Substitutions in a minibinder against bacterial NusG

The binder covered a surface of the transcription factor NusG where a helix lay beside several strands, bringing hydrophobic and charged side chains close together. It approached this surface with the first and third of its own helices.

Target sequence: MPKQQINLGRNWYVIHTYSGYEDAVARNLKQRIEALGMQDKIFNVLVPKEKKIKIKNGKRVVIEEKIYPGYVFVDMLVTDDSWYVVRNTPMVTGFIGAGTTPRPVQDEEIKEILRKIVEEEPKYKIEFTIGDLVKIMDGPFKNSEGKVQEIDKERGRVKVLVSLFGRDTPIDLDFLQVKKE

Starting binder, 71 residues: QEEEEEEEEDKRLFESIKRYMRRAIRKAAGNKKLLLKKRKKFKEFESEYEKNGGKFSFSMAILFIQFIKSQ

Predicted structure:
């Protein structure tokens, strides 16, 4: 063999799915593992998700968001049988890798996924960015408009540059108080 | 030096995983039988880490996380 293969022992691997089918694929694959007796070769199926804070109808809502849409992670020994079981799971389009060889996920890549999964402080998912025009929805500056100057996603605060008395004045606001125009 | 930084990072990750598990266990507090099951599993995770000389398998960690999250 002219090329050395990357380690094909037990590793995490990535499969591609049609977007939106990640959880269905994971459930179906888990059922197929049991039905086809693959427990000694396919050990875990993961759809990585992280918590986000979304502003909806003036309220903070904690949601879980898929970190890698269209991808499912599988901890497995790759053999002809285990490969076939995974590949033929409905809505799976293939393994991620070079040619016909699945690429093992590196330890640093899986560590980063774990860090995101176990993160204690979910970050805000917001619709505005620096420079966007926003309207103030509450407080003493209600109905004023301004440009986003700074965003603190960890604290849920935004600085908005508002023209007051002919001067641009930065106002520190909660994400709940602003709406993108 | 790089090895020491990596070991320290892994230790911080292990502590983060433990905190995550503890929070999930607290959510089961209304079901005593389930709570005891999850606490036992959490202790197993800690024990595996100590047996491994302060190392842990990421595959193992994910299995414990998934168990703690399920009913």
């Amino acid at each position: 063999m002219p090329k050395q293969q990357i380690n094909l022992g037990r590793n995490w691997y990535v499969i591609h799915t049609y977007s939106g089918y990640e959880d269905a694929v994971a459930r179906n694959l888990k059922q197929r593992i049991e039905a086809l007796g693959m427990q000694d070769k396919i050990f875990n199926v993961l759809v990585p998700k992280e918590k986000k804070i979304k502003i909806k109808n003036g309220k903070r809502v904690v949601i879980e968001e898929k970190i890698y849409p269209g991808y499912v992670f599988v901890d497995m020994l790759v053999t002809d049988d285990s490969w076939y079981v995974v590949r033929n799971t409905p809505m799976v389009t293939g393994f991620i890798g070079a040619g016909t060889t699945p690429r093992p996920v590196q330890d640093e890549e899986i560590k980063e996924i774990l860090r995101k999964i176990v993160e204690e402080e979910p970050k805000y998912k917001i619709e505005f960015t620096i420079g966007d025009l926003v309207k103030i929805m509450d407080g003493p500056f209600k109905n004023s408009e301004g440009k986003v100057q700074e965003i603190d996603k960890e604290r849920g605060r935004v600085k908005v540059l508002v023209s007051l008395f002919g001067r641009d004045t930065p106002i520190d606001l909660d994400f709940l108080q602003v709406k993108k125009e | 030096q790089e090895e020491e930084e990596e070991e320290e990072e892994d230790k911080r990750l292990f502590e983060s995983i433990k905190r995550y598990m503890r929070r999930a266990i607290r959510k089961a507090a209304g079901n005593k039988k389930l709570l005891l099951k999850k606490r036992k599993k959490f202790k197993e995770f800690e024990s595996e880490y100590e047996k491994n000389g302060g190392k842990f398998s990421f595959s193992m960690a994910i299995l414990f996380i998934q168990f703690i999250k399920s009913q």

All structures and effects described here were computed, and none was confirmed by experiment. Each mutant was built from the best design so far, called the reference, and compared with it.

In silico, Y20->G bound far more weakly than the reference. The tyrosine, in helix 1, had rested against target V118, and the glycine mutant could not be placed reliably on the target. Glycine removes the ring and makes a helix more flexible, and either change could have been responsible.

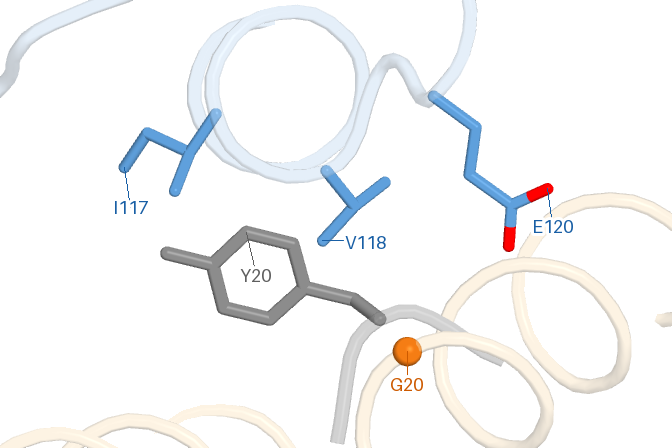
Y20->G near target I117, V118 and E120, with the old side chain gray, the new one orange and target residues blue. These views use one predicted model apiece and draw its polar contacts as dashes; the text goes by what most predictions agree on, which may be fewer bonds.

For Y20->N, the prediction was weaker binding. Asparagine still reached target V118, but the binder shifted and its F58 lost target I110, K111 and L114. A small polar group was probably a poor replacement for the broad face of the ring.

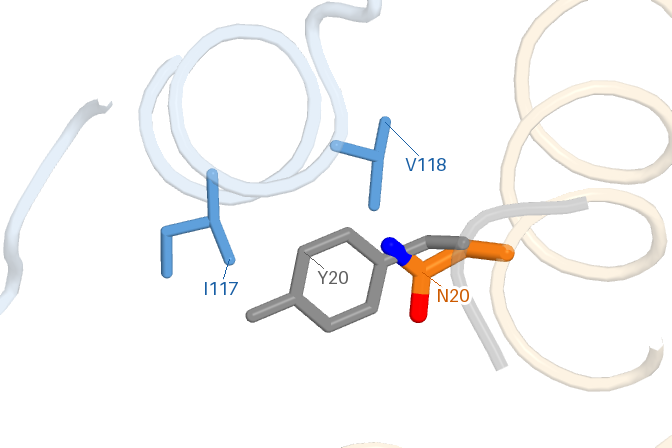
Y20->N beside target I117 and V118.

The L13->W mutant, set against the reference, was a weaker binder in the model. Tryptophan kept this helix 1 leucine's contacts with target K111, L114 and R115 and added a hydrogen bond to the K111 backbone. Yet the binder moved, pulling its F58 off target I110 and K111, which suggested that the larger ring fitted only at its neighbors' expense.

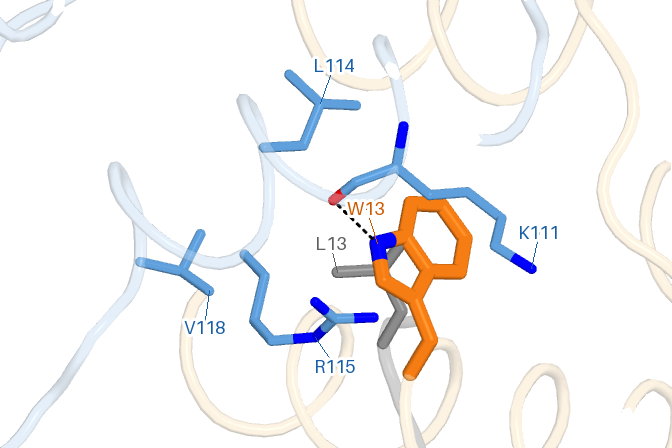
L13->W among target K111, L114, R115 and V118.

The computed effect of I17->F on binding was negative. Isoleucine, in helix 1, had touched target V118, and phenylalanine reached L114 as well. The binder shifted, however, and its L13 lost target L114, so the extra bulk seemed to displace existing packing.

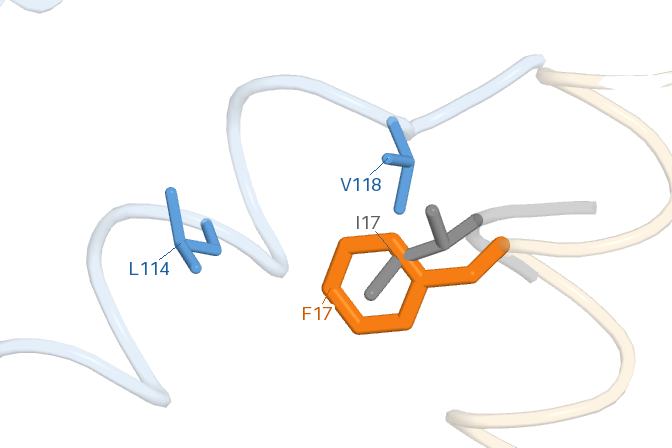
I17->F beside target L114 and V118.

The predicted affinity of Q66->S was on par with the reference. This helix 3 glutamine had formed hydrogen bonds to target N44 and the V45 backbone, whereas serine made no lasting contact. Those bonds appeared dispensable, although new contacts from binder F56 and F58 in the shifted complex may have compensated.

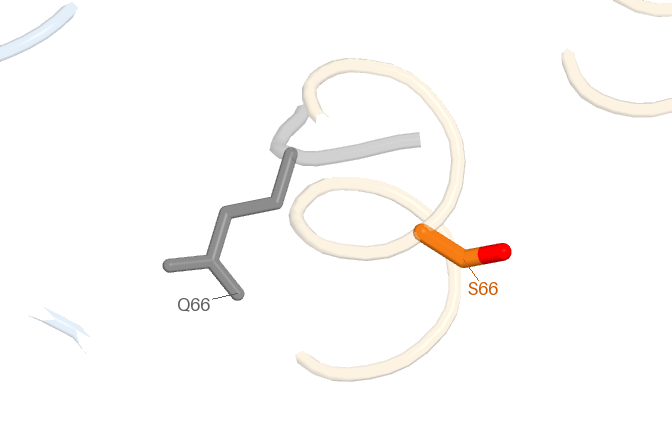
Q66->S, with the old binder laid onto the new pose and no target residue close enough to draw.

With I17->Q, modelled binding was far worse. Isoleucine had packed against target V118, but the glutamine mutant gave no dependable arrangement to inspect. A polar amide was probably ill suited to that hydrophobic surface.

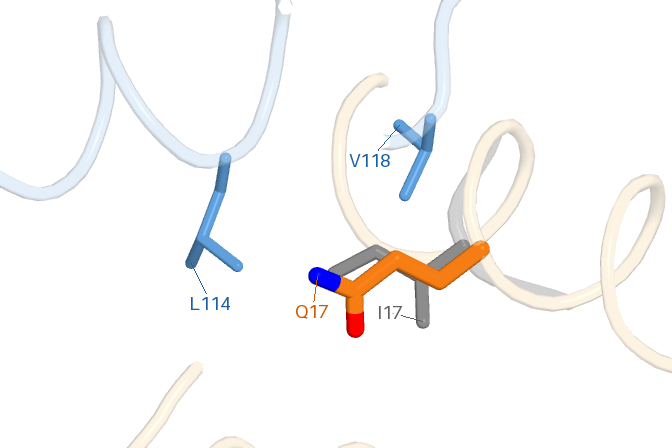
I17->Q laid onto the earlier design's pose, near target L114 and V118.

E6->L was predicted to bind about as well as the reference. The glutamate, early in helix 1, had formed a salt bridge with target K111 while lying near the like-charged E108. Leucine made no persistent contact, so attraction and repulsion may have been lost in roughly equal measure.

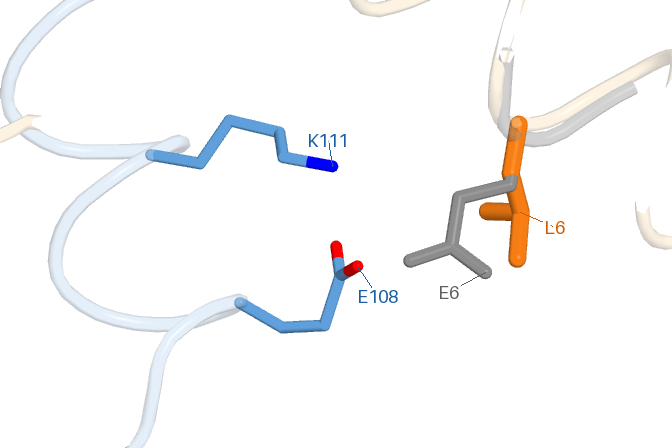
E6->L near target E108 and K111.

Calculation showed I62->L to be favorable for binding. Isoleucine, in helix 3, had packed on target W12, L46 and L114, and leucine added I110. Binder I17 also gained target L114 and binder Y20 gained I117, though a few other contacts lapsed. Leucine branches farther from the backbone and evidently suited this hydrophobic cluster better. The mutant became the reference.

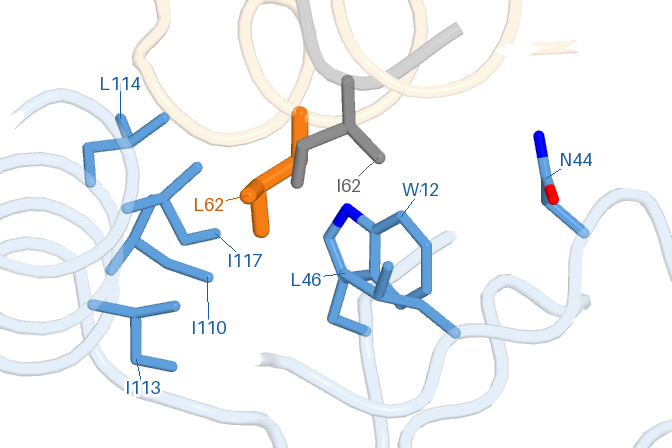
I62->L among target W12, L46, I110, L114 and I117.

In silico, F58->Y improved affinity over the new reference. The helix 3 phenylalanine had been touching target K111 and L114, and tyrosine extended this to D107 and I110. A ring tipped with a hydroxyl plausibly suited a spot where hydrophobic and charged residues met. Y58 was carried forward with L62.

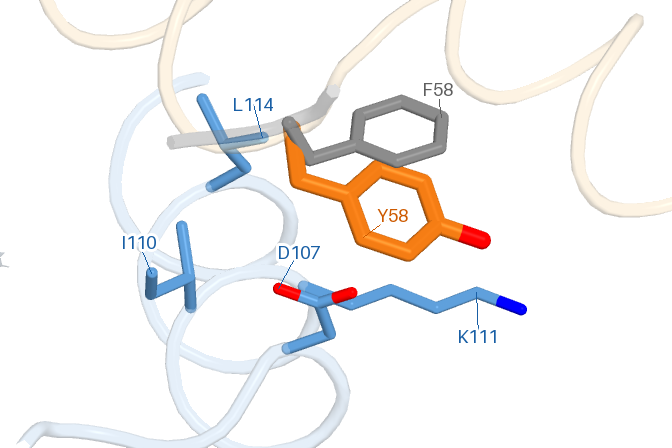
F58->Y against target D107, I110, K111 and L114.

For L63->S, the prediction was equivalent binding. The helix 3 leucine had lain against target W12, N44 and D75, while serine formed hydrogen bonds to W12 and D75. This partly polar patch seemed to accept either kind of contact, and leucine was retained.

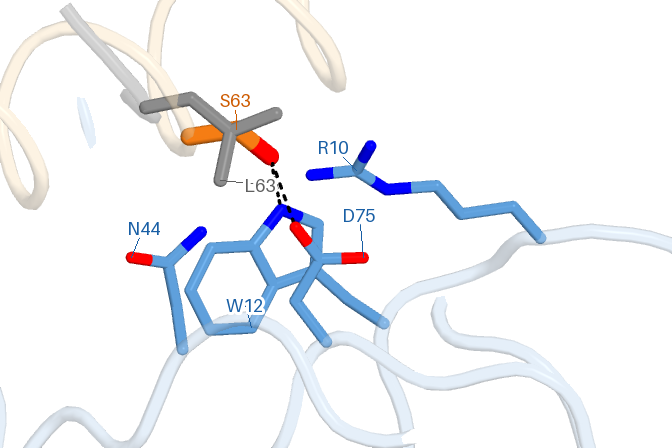
L63->S near target W12, N44 and D75.

Set against the reference, A61->G was a weaker predicted binder. The alanine methyl group in helix 3 had packed on target L114, which glycine scarcely grazed. Losing even this small contact may have mattered, as may glycine's poor support for a helix.

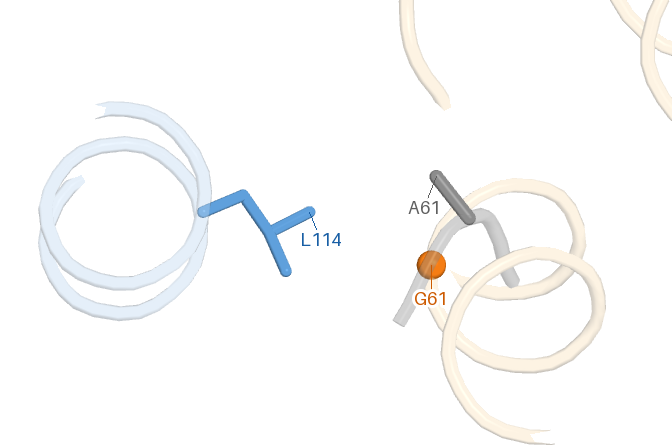
A61->G beside target L114.

The computed effect of Q66->A was positive for binding. Glutamine had made a hydrogen bond to the target V45 backbone and touched L46; alanine gave up the bond and packed on N44 and L46. Binder S16 gained target V118, and binder L62 regained I110. Unlike serine earlier, alanine offered a nonpolar, helix-favoring group that may have allowed closer seating. A66 joined the reference.

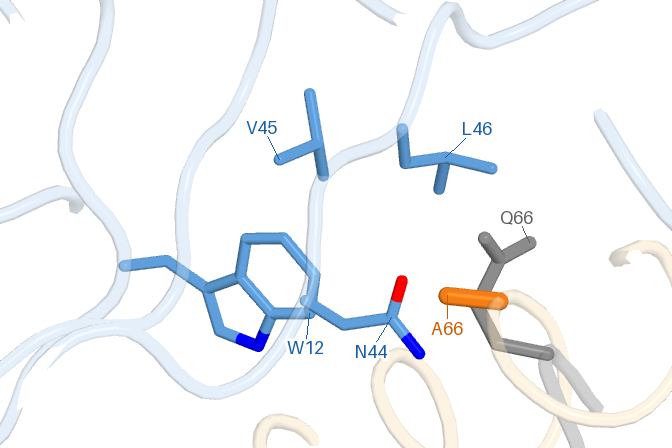
Q66->A near target W12, N44, V45 and L46.

Modelled affinity declined steeply with L13->I. Isoleucine kept target K111 and R115 but lost L114, and binder Y58 lost both its contact with target D107 and a hydrogen bond it had by then formed to K111. Taken with the tryptophan mutant, this suggested that the position needed leucine's shape as well as its hydrophobicity.

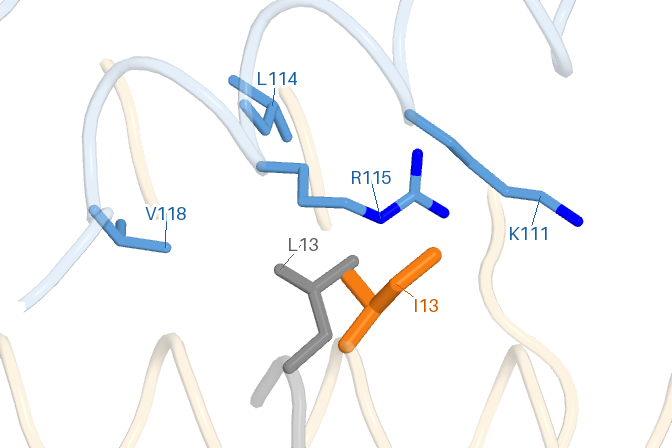
L13->I among target K111, L114, R115 and V118.

For S16->L, predicted binding was essentially unchanged. Serine, in helix 1, had touched target V118, and leucine also reached E120. Nonpolar contact with a charged residue probably offered little, and serine stayed.

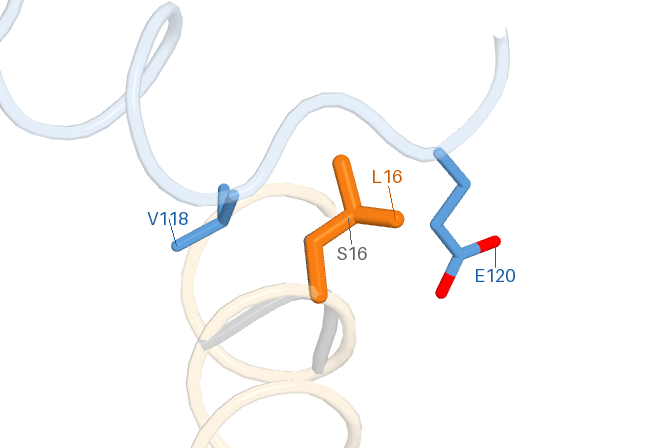
S16->L beside target V118 and E120.

The I65->K mutant was a far weaker binder than the reference in the model. The helix 3 isoleucine had packed on target I117, and with lysine no reliable complex emerged. The likely cause was the cost of putting a charge against a hydrophobic surface.

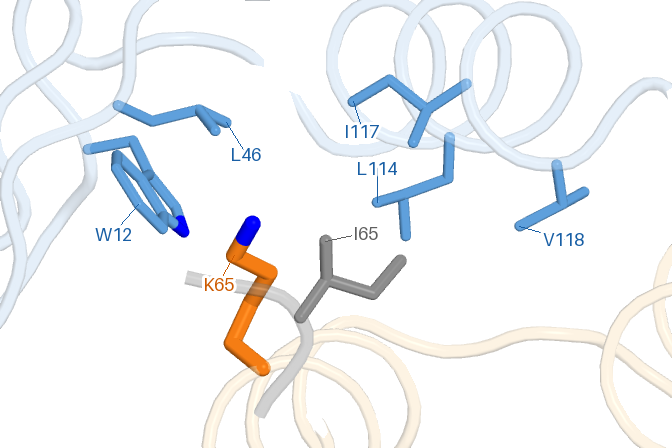
I65->K near target W12, L46, L114, I117 and V118.

Calculation found A66->P unfavorable for binding. Alanine's contacts with target N44 and L46 disappeared, and as the binder shifted, its Y20 lost target I117 and its Y58 lost D107. Proline cannot donate a backbone hydrogen bond and probably distorted helix 3.

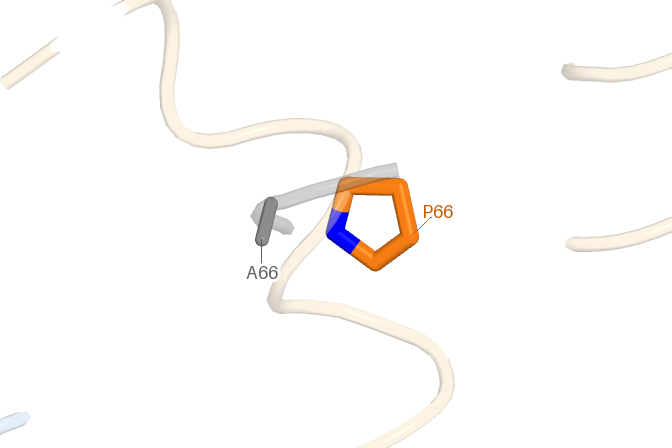
A66->P, with the old binder laid onto the new pose and no target residue close enough to draw.

In silico, S59->K matched the reference in affinity. Lysine preserved this helix 3 position's backbone hydrogen bond to target W12, packed on W12 and I110, and added a hydrogen bond to N11. The contacts did not explain why these additions brought no gain, and serine was kept.

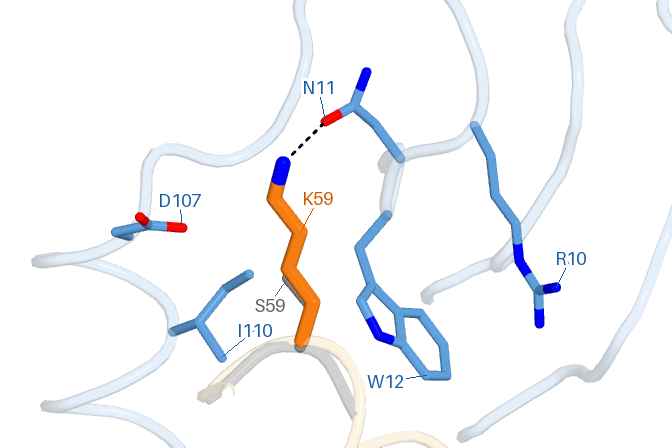
S59->K near target N11, W12 and I110.

For the reversion L62->I, the prediction was weaker binding. Isoleucine kept target W12, I110 and L114 but missed L46, while binder Y58 and S59 lost their hydrogen bonds to target K111 and W12. In both backgrounds, then, isoleucine reached less of the cluster than leucine, supporting an explanation based on shape.

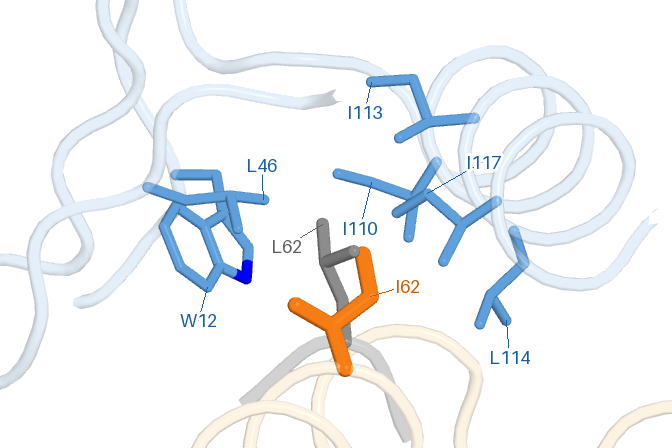
L62->I among target W12, L46, I110 and L114.

The best design carried F58->Y + I62->L + Q66->A, all in helix 3. It had a confidently modelled interface and was predicted to bind far better than the starting binder.

Final sequence: QEEEEEEEEDKRLFESIKRYMRRAIRKAAGNKKLLLKKRKKFKEFESEYEKNGGKFSYSMALLFIAFIKSQ

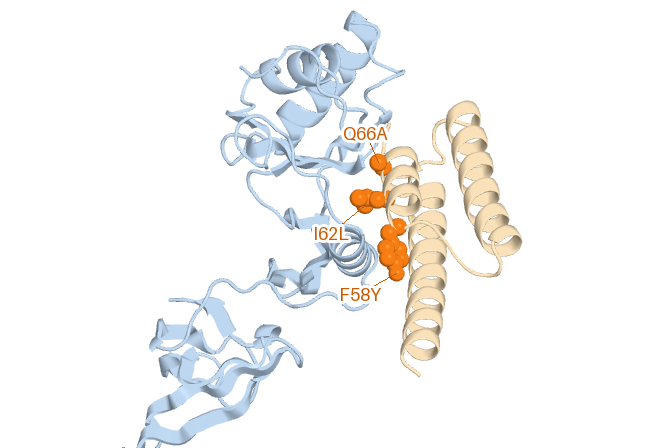
The whole final complex, with the target pale blue, the binder pale orange and side chains that differ from the start as orange spheres.

The predictions favored a binder that closely fitted the hydrophobic surface formed by target W12, L46, I110, L114, I117 and V118. In binder helix 1, this meant leucine at 13, isoleucine at 17 and the tyrosine ring at 20. In helix 3, it meant tyrosine at 58, where the target turned polar, leucine at 62, a hydrophobic side chain at 65, and small alanines at 61 and 66. Around this core, binder E9 and D10 paired with target K111, E9 also with R115, binder R19 and R23 with target E120, and binder K69 with target E64, though these residues were never substituted. Binder positions 6, 16, 59 and 63 each tolerated a change of chemistry.

The predictions disfavored polar or charged side chains at binder positions 17, 20 and 65, larger rings at 13 and 17, isoleucine in place of leucine at 13 and 62, and glycine or proline within the contacting helices. Added contacts alone were a poor guide, and the favored side chains were those that fitted while leaving the binder well seated on the target.